The target is a LytTR family transcriptional regulator from Bombilactobacillus apium.

Target sequence: MAMTQFLFFETDNRQVQAHTQHEIYQTRLHLYELEQLLPRSFMCISKSTILNLNAIYGIEYTVSSTRITFQETAKQVYVSRKYYQQLRQYLTGGSSL

Starting nanobody, numbered sequentially like the target: QVQLQESGGGLVQAGGSLRLSCAASGSIRSILGSGWYRQAPGKQRELLASIDSDGTAEYADSVKDRFTISRDNAKNTVYLQINSLKPEDTAVYYCNSGILDRSGLIARYWGQGTQVTVSS

This is the structural model for those sequences.
């Protein structure tokens, strides 16, 4: 199935959109509803974004947040300060997905 | 046009078992995840079990040793095996699935519900 194709879900103009490398799908679901449906490898990284942890290609630090990059696309998302602790714990602990 | 249809409910004696089915039909590209809920008269709807696209299941504490959720992707169907039934399990059981349709829209769909009645 196509779940590993999704890189992230992000709110844009009050609607949540699902992003793959090259496409954008519309959704009628709120982020909290998507959290209930998606595998544990999908994690909120801000109030507006759910990230597929398995899709992370690179992690780059900025002054106030962390930038996530993906393979073979210019798409990127940012981890807010509030959510960074949760993400860091996941990444450094080697915890199972 | 996506629709969910529950089946498998009915009247059963306490201690008995039922297998509920939730078949999804229509213009489906993929199912992101599914859940089973129930609602007794005058009560709020409660989540019993969920299953994600990887097949990982989670259960409410009240049912986790008696209920089993599973899915058959070839049939676009989600099942709930409900064992050791008690009179307090009497309710309308609903399935819910998050579905990407062929038009590229992700939405959540509910079935109409199936009645489970457990007699003492």
């Amino acid at each position: 199935m196509a779940m590993t194709q999704f890189l992230f879900f992000e709110t844009d103009n009050r609607q949540v959109q699902a992003h793959t490398q090259h496409e954008i799908y519309q959704t009628r679901l709120h982020l909290y509803e998507l959290e209930q449906l998606l595998p544990r490898s999908f994690m909120c990284i801000s109030k507006s974004t759910i990230l597929n942890l398995n899709a992370i290609y690179g992690i780059e630090y900025t002054v106030s947040s962390t930038r996530i990059t993906f393979q073979e696309t210019a798409k990127q998302v940012y981890v807010s300060r509030k959510y960074y602790q949760q993400l860091r714990q996941y990444l450094t602990g080697g915890s199972s997905l | 046009q996506v629709q969910l249809q529950e089946s498998g409910g009915g009247l059963v004696q306490a201690g008995g078992s039922l297998r509920l089915s939730c078949a999804a039909s229509g213009s489906i590209r993929s199912i992101l995840g599914s859940g089973w809920y129930r609602q007794a008269p005058g009560k709020q709807r409660e989540l019993l079990a969920s299953i994600d696209s990887d097949g990982t299941a989670e259960y409410a504490d009240s049912v986790k040793d008696r209920f089993t959720i599973s899915r058959d992707n070839a049939k676009n169907t989600v099942y709930l095996q409900i064992n050791s039934l008690k009179p307090e399990d009497t309710a309308v059981y609903y399935c819910n699935s998050g579905i990407l349709d062929r038009s590229g829209l992700i939405a959540r769909y509910w079935g109409q519900g199936t009645q489970v009645t457990v007699s003492s």

Every structure and binding outcome here is a computational prediction, not a measurement.

## Mutant 1: CDR3

Binder Gly104 shares a backbone hydrogen bond with target Gln26. What happens on mutating Gly104 to Ala?

Prediction: The mutant scores below the starting design, which remains the current lead. Ala104 keeps the bond and meets target Tyr25, but binder Ser53 loses target Met3. Glycine's flexibility may suit this stretch of the loop.

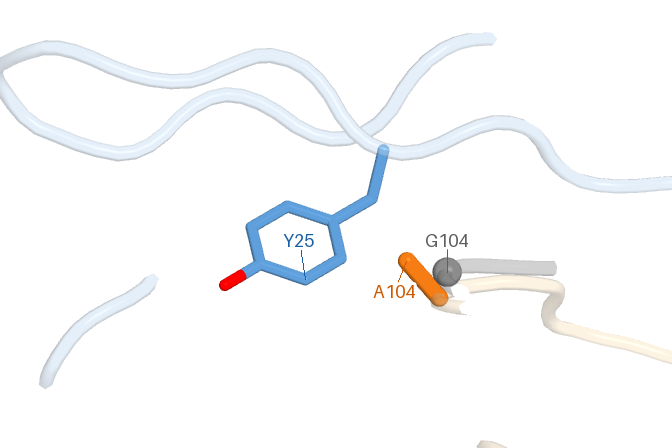
Gly104 to Ala beside target Tyr25, with the old side chain gray, the new one orange and target residues blue. Dashes in these pictures mark polar contacts in a single prediction; the text follows the consensus of the predictions, so the two can differ.

## Mutant 2: CDR1 and CDR2

Binder Arg29 rests on and hydrogen-bonds to target Tyr25, Ser30 grazes target Met1, and Glu58 forms a salt bridge with target Arg40. How do Arg29 to Leu, Ser30 to Gly and Glu58 to Gly fare together?

Prediction: They score below the current lead. Leu29 trades target Tyr25 for a backbone bond with Met1, Gly30 changes little, and Gly58 has no lasting partner. Losing the polar side-chain interactions is the likely cost.

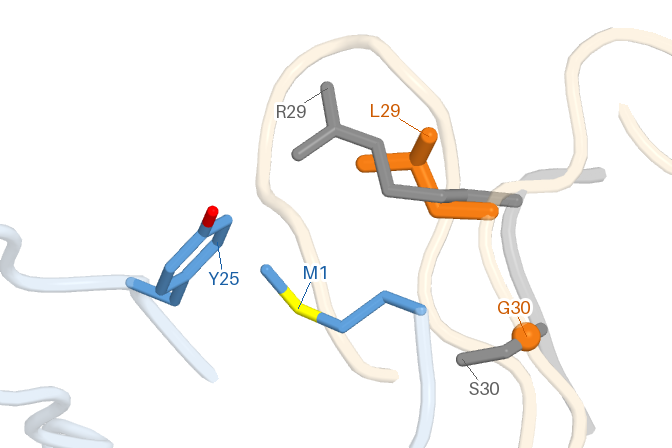
Arg29 to Leu and Ser30 to Gly, with target Met1 and Tyr25.

## Mutant 3: CDR1 and CDR2

Binder Asp52 and Asp54 both lie against target Pro39, while Ser30 skims target Met1. What comes of Ser30 to Ala, Asp52 to Phe and Asp54 to Glu?

Prediction: This mutant scores far above the current lead and replaces it. Phe52 spreads across target Leu37, Leu38, Pro39 and Arg40, while Ala30 and Glu54 keep their predecessors' contacts. A ring plausibly suits this largely nonpolar patch better than a carboxylate, though the three mutations share the credit.

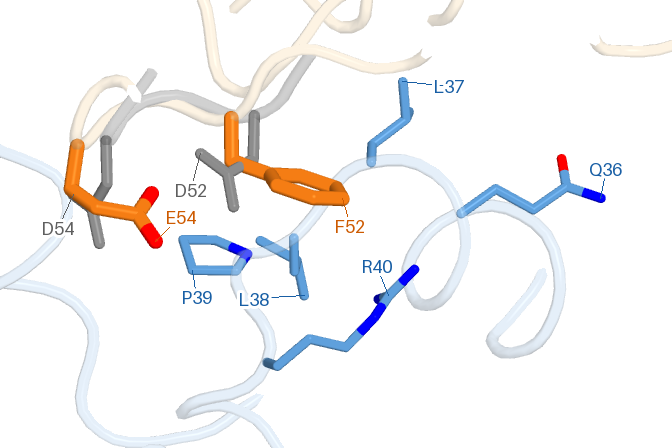
Asp52 to Phe and Asp54 to Glu, with target Gln36 through Arg40.

## Mutant 4: CDR3

Binder Leu105 covers target Gln26, Thr27 and Arg28. Ile106 contacts target Phe6 and Thr27 and bonds backbone to backbone with Gln26 and Arg28. Arg108 reaches target Leu29, Glu33 and Gln36. What about Leu105 to Thr, Ile106 to Val and Arg108 to Lys?

Prediction: The trio scores far below the current lead. Thr105 retains only target Arg28, Val106 loses Phe6, and Lys108 holds only the salt bridge to Glu33. The backbone bonds survive, so reduced side-chain coverage is probably responsible.

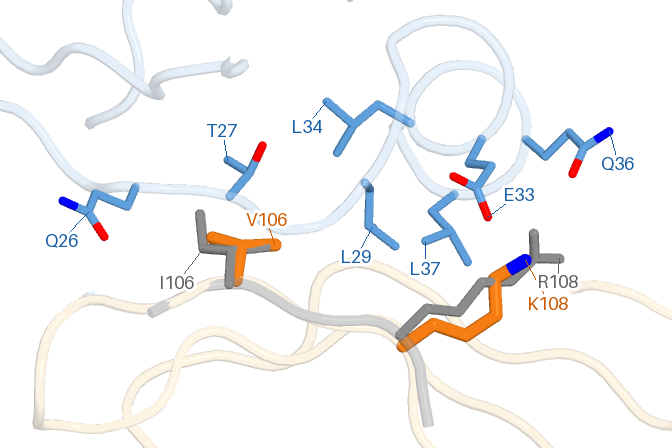
Ile106 to Val and Arg108 to Lys, with target Gln26, Thr27, Leu29 and Glu33.

## Mutant 5: CDR2 and CDR3

Binder Ser53 sits against target Met3. Arg108 leans on target Leu29, pairs with Glu33's charge and hydrogen-bonds to Gln36. What do Ser53 to Lys and Arg108 to Phe bring?

Prediction: The pair scores far below the current lead. The nanobody cannot be placed reliably on the target, so contacts offer no explanation.

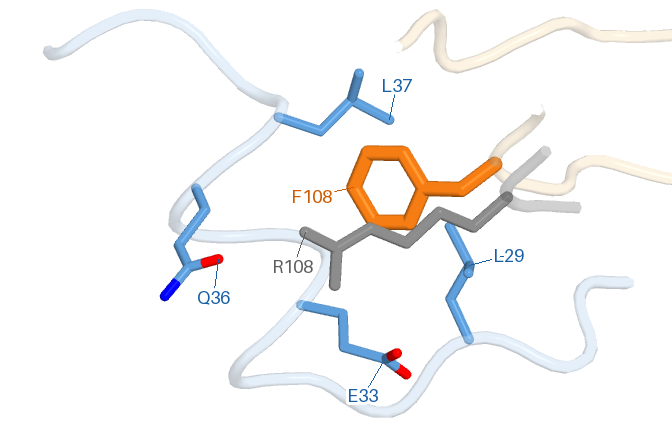
Arg108 to Phe, with target Leu29, Glu33, Gln36 and Leu37.

## Mutant 6: CDR3

Binder Ile106 lies against target Phe6 and Thr27, and Arg108 spans target Leu29, Glu33 and Gln36. Where do Ile106 to Glu and Arg108 to Gly leave the design?

Prediction: It scores far below the current lead, with an uncertain binding arrangement. A charge beside target Phe6 could be costly, as could removing the side chain at binder position 108.

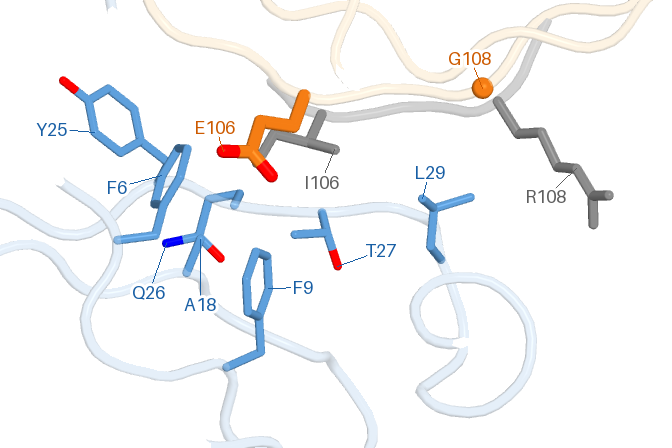
Ile106 to Glu and Arg108 to Gly, overlaid on the earlier design's pose near target Phe6, Thr27 and Leu29.

## Mutant 7: CDR1

Binder Gly33 only brushes target Leu37. What is the effect of Gly33 to Gln?

Prediction: This single mutation scores far below the current lead. Gln33 presses against target Leu37, and contacts elsewhere rearrange, with binder Ile106 losing its backbone bond to target Arg28 and gaining one to Thr27. There may be too little room for a side chain.

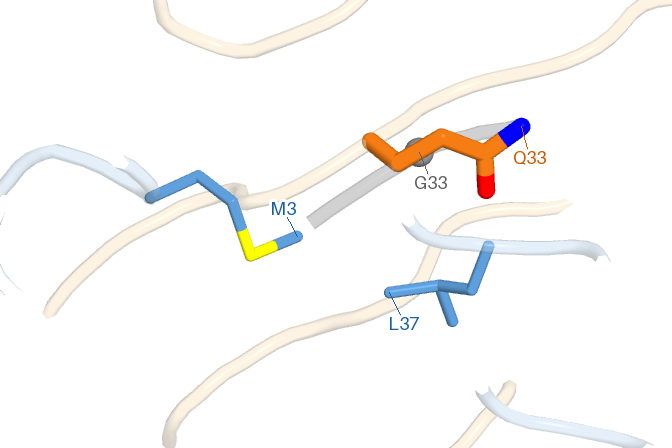
Gly33 to Gln, with target Met3 and Leu37.

## Mutant 8: CDR1 and CDR2

Binder Leu32 contacts target Met3 and Phe9, Phe52 covers target Leu37 through Arg40, and Glu58 pairs with that arginine. How does the design respond to Leu32 to Phe, Phe52 to Lys and Glu58 to Asn?

Prediction: It scores far below the current lead. Phe32 adds target Phe6, which binder Ile106 loses. Lys52 hydrogen-bonds to the backbone of target Glu35 and Leu38 but covers less of the patch, and Asn58 finds no stable partner. The new contacts apparently cannot repay the lost ring and salt bridge.

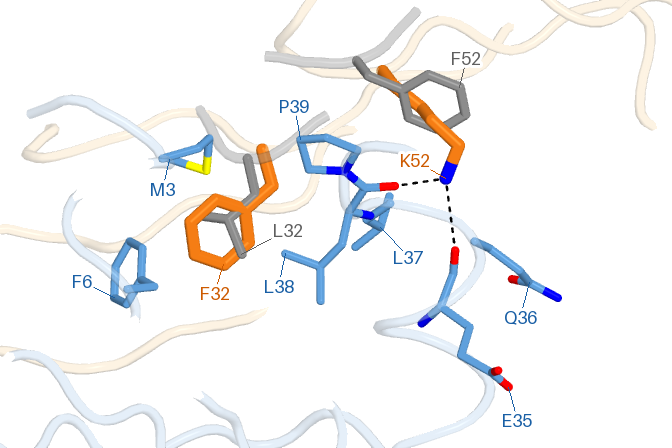
Phe52 to Lys and Leu32 to Phe, with target Met3, Phe6 and Glu35 through Pro39.

## Mutant 9: CDR1

Binder Gly33 lies at the edge of target Leu37. What happens with the nonpolar mutation Gly33 to Leu?

Prediction: The result scores below the current lead. Leu33 meets target Leu37, but binder Phe52 loses it and binder Glu54 leaves target Pro39. Since glutamine also did poorly, bulk is a likelier problem than polarity alone.

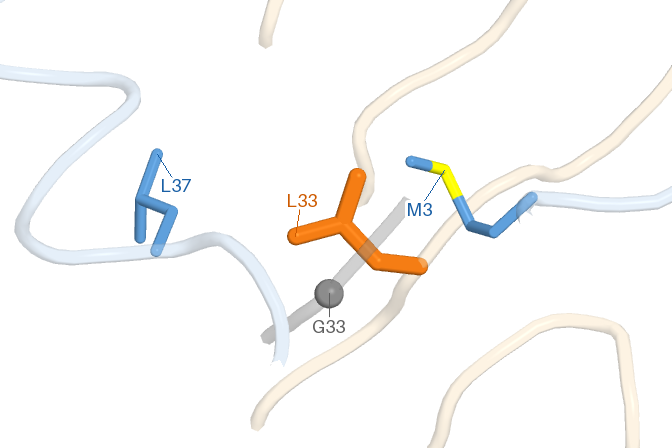
Gly33 to Leu, with target Met3 and Leu37.

## Mutant 10: CDR2 and CDR3

Binder Phe52 rests on the target's Pro39 patch, while Leu105 and Ile106 follow the target's Gln26 to Arg28 stretch. What follows from Phe52 to Tyr, Leu105 to Arg and Ile106 to Phe?

Prediction: The mutant scores far below the current lead. It docks elsewhere, with Tyr52 on target Arg88 and Thr92, Phe106 on target Asn54, Tyr90 and Leu91, and Arg105 unengaged. The CDR3 mutations may have spoiled the original fit, but neither is tested alone.

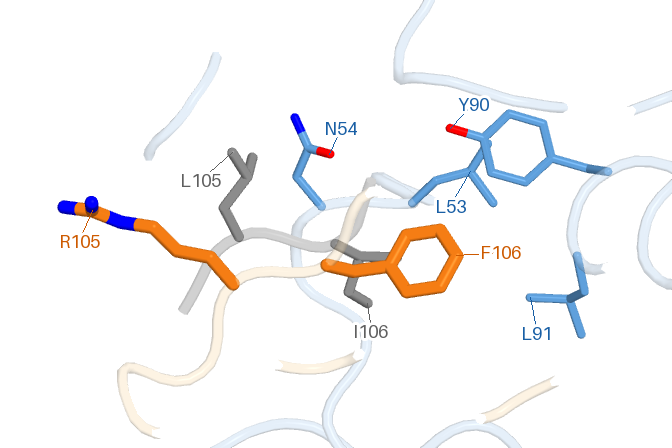
Ile106 to Phe and Leu105 to Arg near target Asn54, Tyr90 and Leu91, with the old binder overlaid on the new pose.

## Mutant 11: CDR2 and CDR3

Binder Phe52 spans target Leu37 through Arg40, and Gly104 bonds to target Gln26's backbone. What do Phe52 to Met and Gly104 to Phe do?

Prediction: Together they score below the current lead. Met52 only skims the patch, and binder Glu58 loses its salt bridge. Phe104 reaches target Gln5, Phe6 and Tyr25 but gives up the backbone bond, suggesting that added bulk disturbs the loop's alignment.

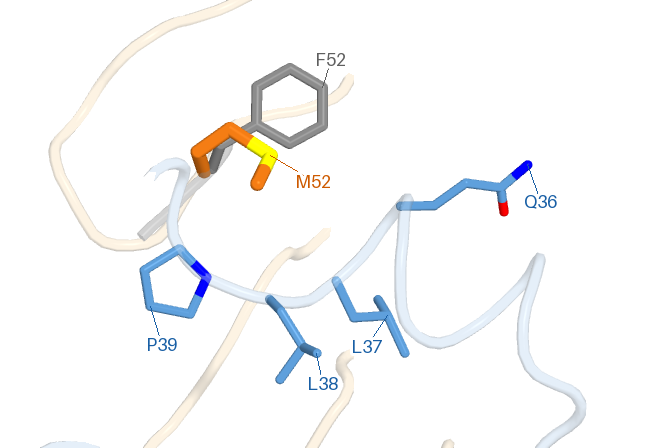
Phe52 to Met near target Gln36 through Pro39, with the old binder overlaid on the new pose.

## Mutant 12: CDR2 and CDR3

Binder Phe52 and Glu58 meet the target around Pro39 and Arg40, while Gly98 grazes target Leu37. How do Phe52 to Ile, Glu58 to Asp and Gly98 to Asn compare?

Prediction: They score far below the current lead. No dependable pose emerges, so the cause remains open.

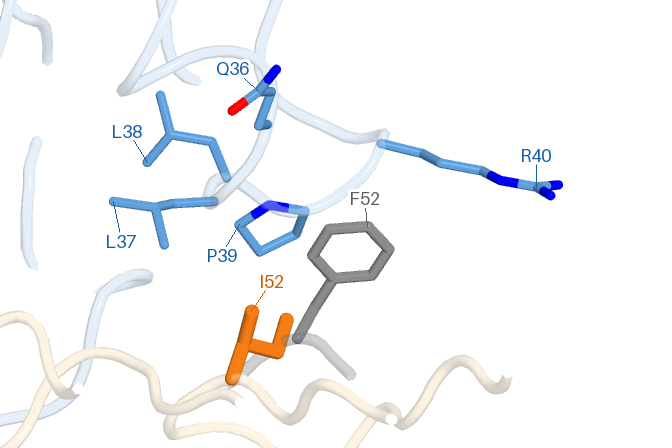
Phe52 to Ile, with target Gln36 through Arg40.

## Mutant 13: CDR3

Binder Leu105 lies across target Gln26, Thr27 and Arg28. What does Leu105 to Trp change?

Prediction: The mutant scores above the current lead and takes over. Trp105 keeps those contacts and extends to target Gln15, while binder Ile106 shifts a backbone bond from target Arg28 to Thr27. The broad ring may help by covering more surface in this design.

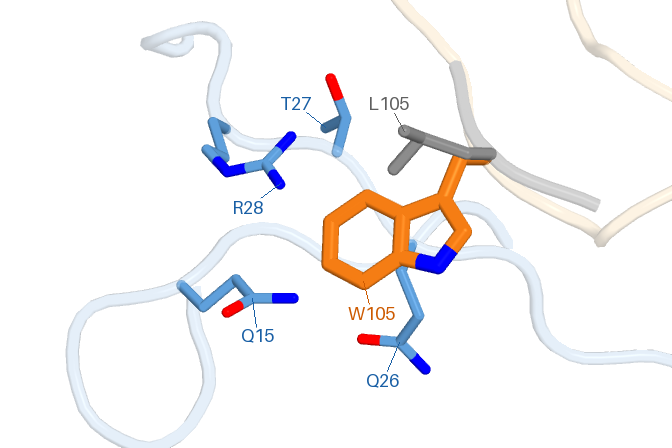
Leu105 to Trp, with target Gln15, Gln26, Thr27 and Arg28.

## Mutant 14: CDR2 and CDR3

Binder Phe52 now covers target Leu37, Leu38 and Pro39. Ala107 brushes target Leu29, and Arg108 contacts Leu29 and Gln36. What results from Phe52 to Asp, Ala107 to Tyr and Arg108 to Ser?

Prediction: The combination scores far below the current lead. Asp52 retains only target Pro39, Tyr107 adds no firm contact, and Ser108 loses the hydrogen bond to target Gln36. Uncovering the target's leucines probably contributes.

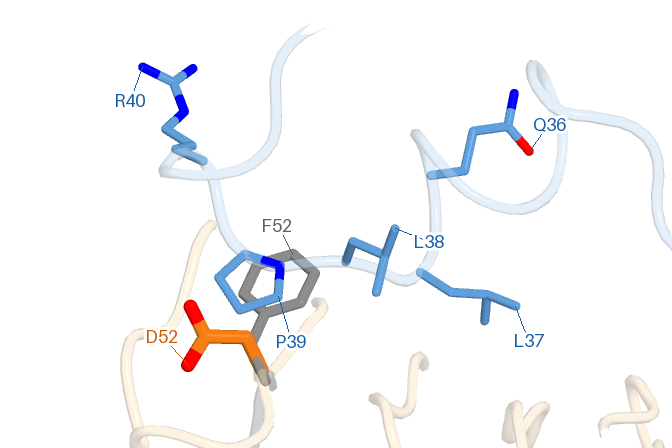
Phe52 to Asp, with target Gln36 through Arg40.

## Mutant 15: CDR3

Binder Gly98 skims target Leu37, while Arg108 rests on target Leu29 and hydrogen-bonds to Gln36. What about Gly98 to Leu and Arg108 to Leu?

Prediction: The pair scores above the current lead and is carried forward. Leu108 contacts target Leu29 and Leu37, and Leu98 lightly touches those and Leu38. The nanobody settles differently, bringing its Ser53 to target Ala2 and Met3 and its Glu54 to target Thr4. Matching leucines with leucines plausibly helps, though neither mutation is isolated.

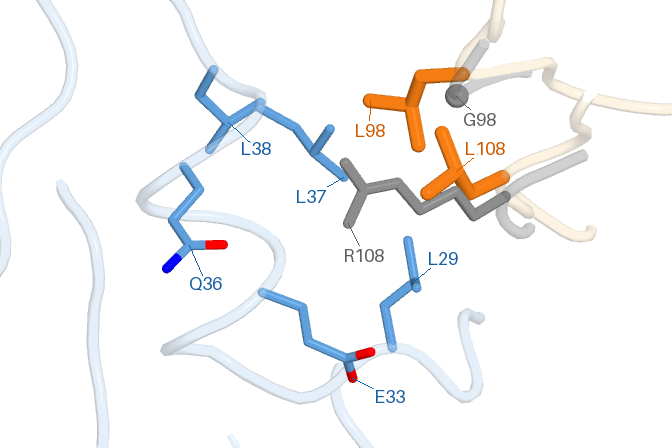
Arg108 to Leu and Gly98 to Leu, with target Leu29, Glu33, Gln36, Leu37 and Leu38.

## Mutant 16: CDR2 and CDR3

Binder Ser53 contacts target Ala2 and bonds to Met3's backbone, Leu98 borders the target's leucines, and Leu100 rests on target Tyr25. How do Ser53 to Gly, Leu98 to Trp and Leu100 to Phe fare?

Prediction: They score far below the current lead. Trp98 reaches target Met3, Phe9, Leu34, Leu37 and Leu38, and Phe100 adds Met1. However, Gly53 loses the hydrogen bond, and binder Glu58's salt bridge and Gly104's backbone bond disappear. The larger rings may push these anchors out of place.

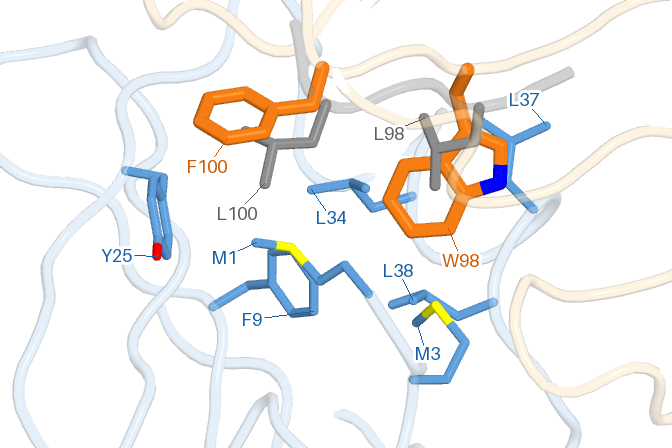
Leu98 to Trp and Leu100 to Phe, with target Met1, Met3, Phe9, Tyr25 and Leu37.

## Mutant 17: CDR2 and CDR3

Binder Phe52 lies on target Leu38 and Pro39, and Leu98 skims target Leu29, Leu37 and Leu38. What happens when Phe52 to Asp and Leu98 to Gly restore the starting residues?

Prediction: This version scores below the current lead. The binder repositions, Asp52 keeps only target Pro39, and Gly98 grazes only Leu37. At least one of the two nonpolar side chains therefore seems to matter.

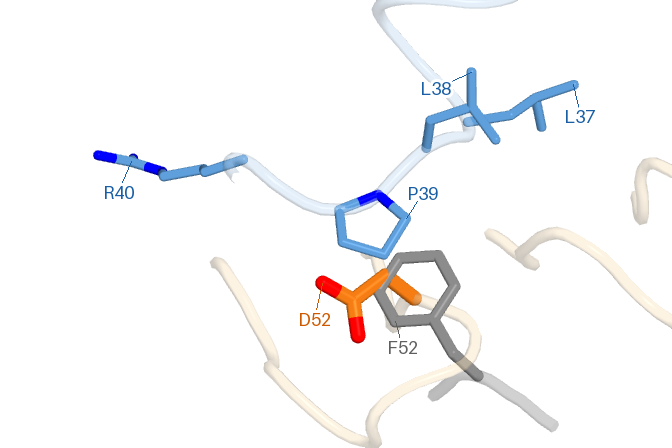
Phe52 to Asp, with target Leu37 through Arg40.

## Mutant 18: CDR3

Binder Trp105 covers target Gln15, Gln26, Thr27 and Arg28. What does reverting Trp105 to Leu do?

Prediction: It scores level with the current lead, or nearly so, and Trp105 stays. Leu105 holds only target Gln26 and Thr27, while binder Leu100 gains target Met1. Tryptophan's earlier advantage apparently depends on the surrounding design.

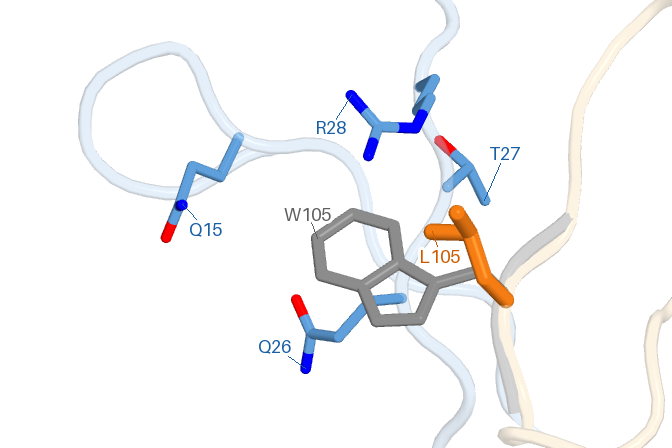
Trp105 to Leu, with target Gln15, Gln26, Thr27 and Arg28.

## Mutant 19: CDR2

Binder Phe52 sits against target Leu38 and Pro39. What is the effect of Phe52 to Tyr alone?

Prediction: The mutant scores about even with the current lead, which is retained. Tyr52 keeps both contacts and hydrogen-bonds to the backbone of target Leu37 and Leu38. Those bonds may merely offset the water the hydroxyl gives up.

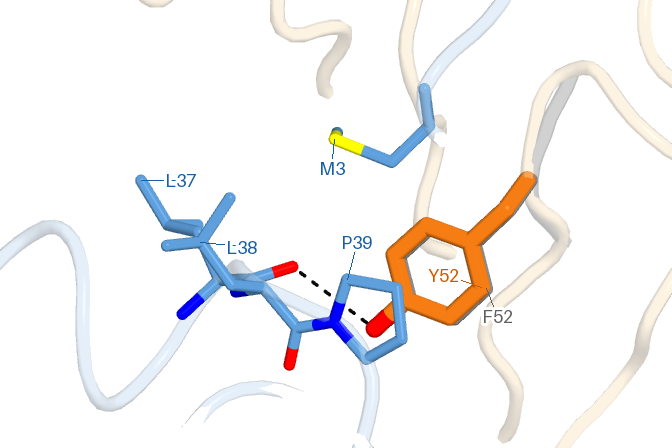
Phe52 to Tyr, with target Met3, Leu37, Leu38 and Pro39.

## What the predictions favor

The best design is mutant 15, carrying Ser30 to Ala, Asp52 to Phe, Asp54 to Glu, Gly98 to Leu, Leu105 to Trp and Arg108 to Leu. It scores far above the start, with a confidently predicted interface.

Final sequence: QVQLQESGGGLVQAGGSLRLSCAASGSIRAILGSGWYRQAPGKQRELLASIFSEGTAEYADSVKDRFTISRDNAKNTVYLQINSLKPEDTAVYYCNSLILDRSGWIALYWGQGTQVTVSS

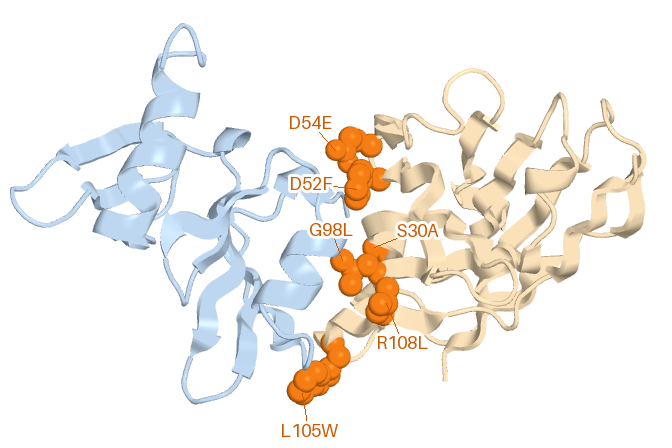
The final complex, with the target pale blue, the binder pale orange and side chains that differ from the start as orange spheres.

The predictions favor a CDR3 that hydrogen-bonds along target Gln26 and Thr27, with glycine at binder position 104, tryptophan or leucine at 105, and Ile106 against target Phe6 and Tyr25. They also favor nonpolar cover for the target's leucine-rich surface: phenylalanine or tyrosine at binder position 52 over target Leu38 and Pro39, and leucines at binder positions 98 and 108 near target Leu29 and Leu37.

The polar anchors worth keeping appear to be binder Arg29 on target Tyr25, binder Ser53 on target Met3's backbone, and binder Glu58 on target Arg40, though none is mutated alone. The predictions discourage bulk at binder position 33, a side chain at 104, and combinations that put a charge at 52 or 106 or gain contacts at the expense of those anchors.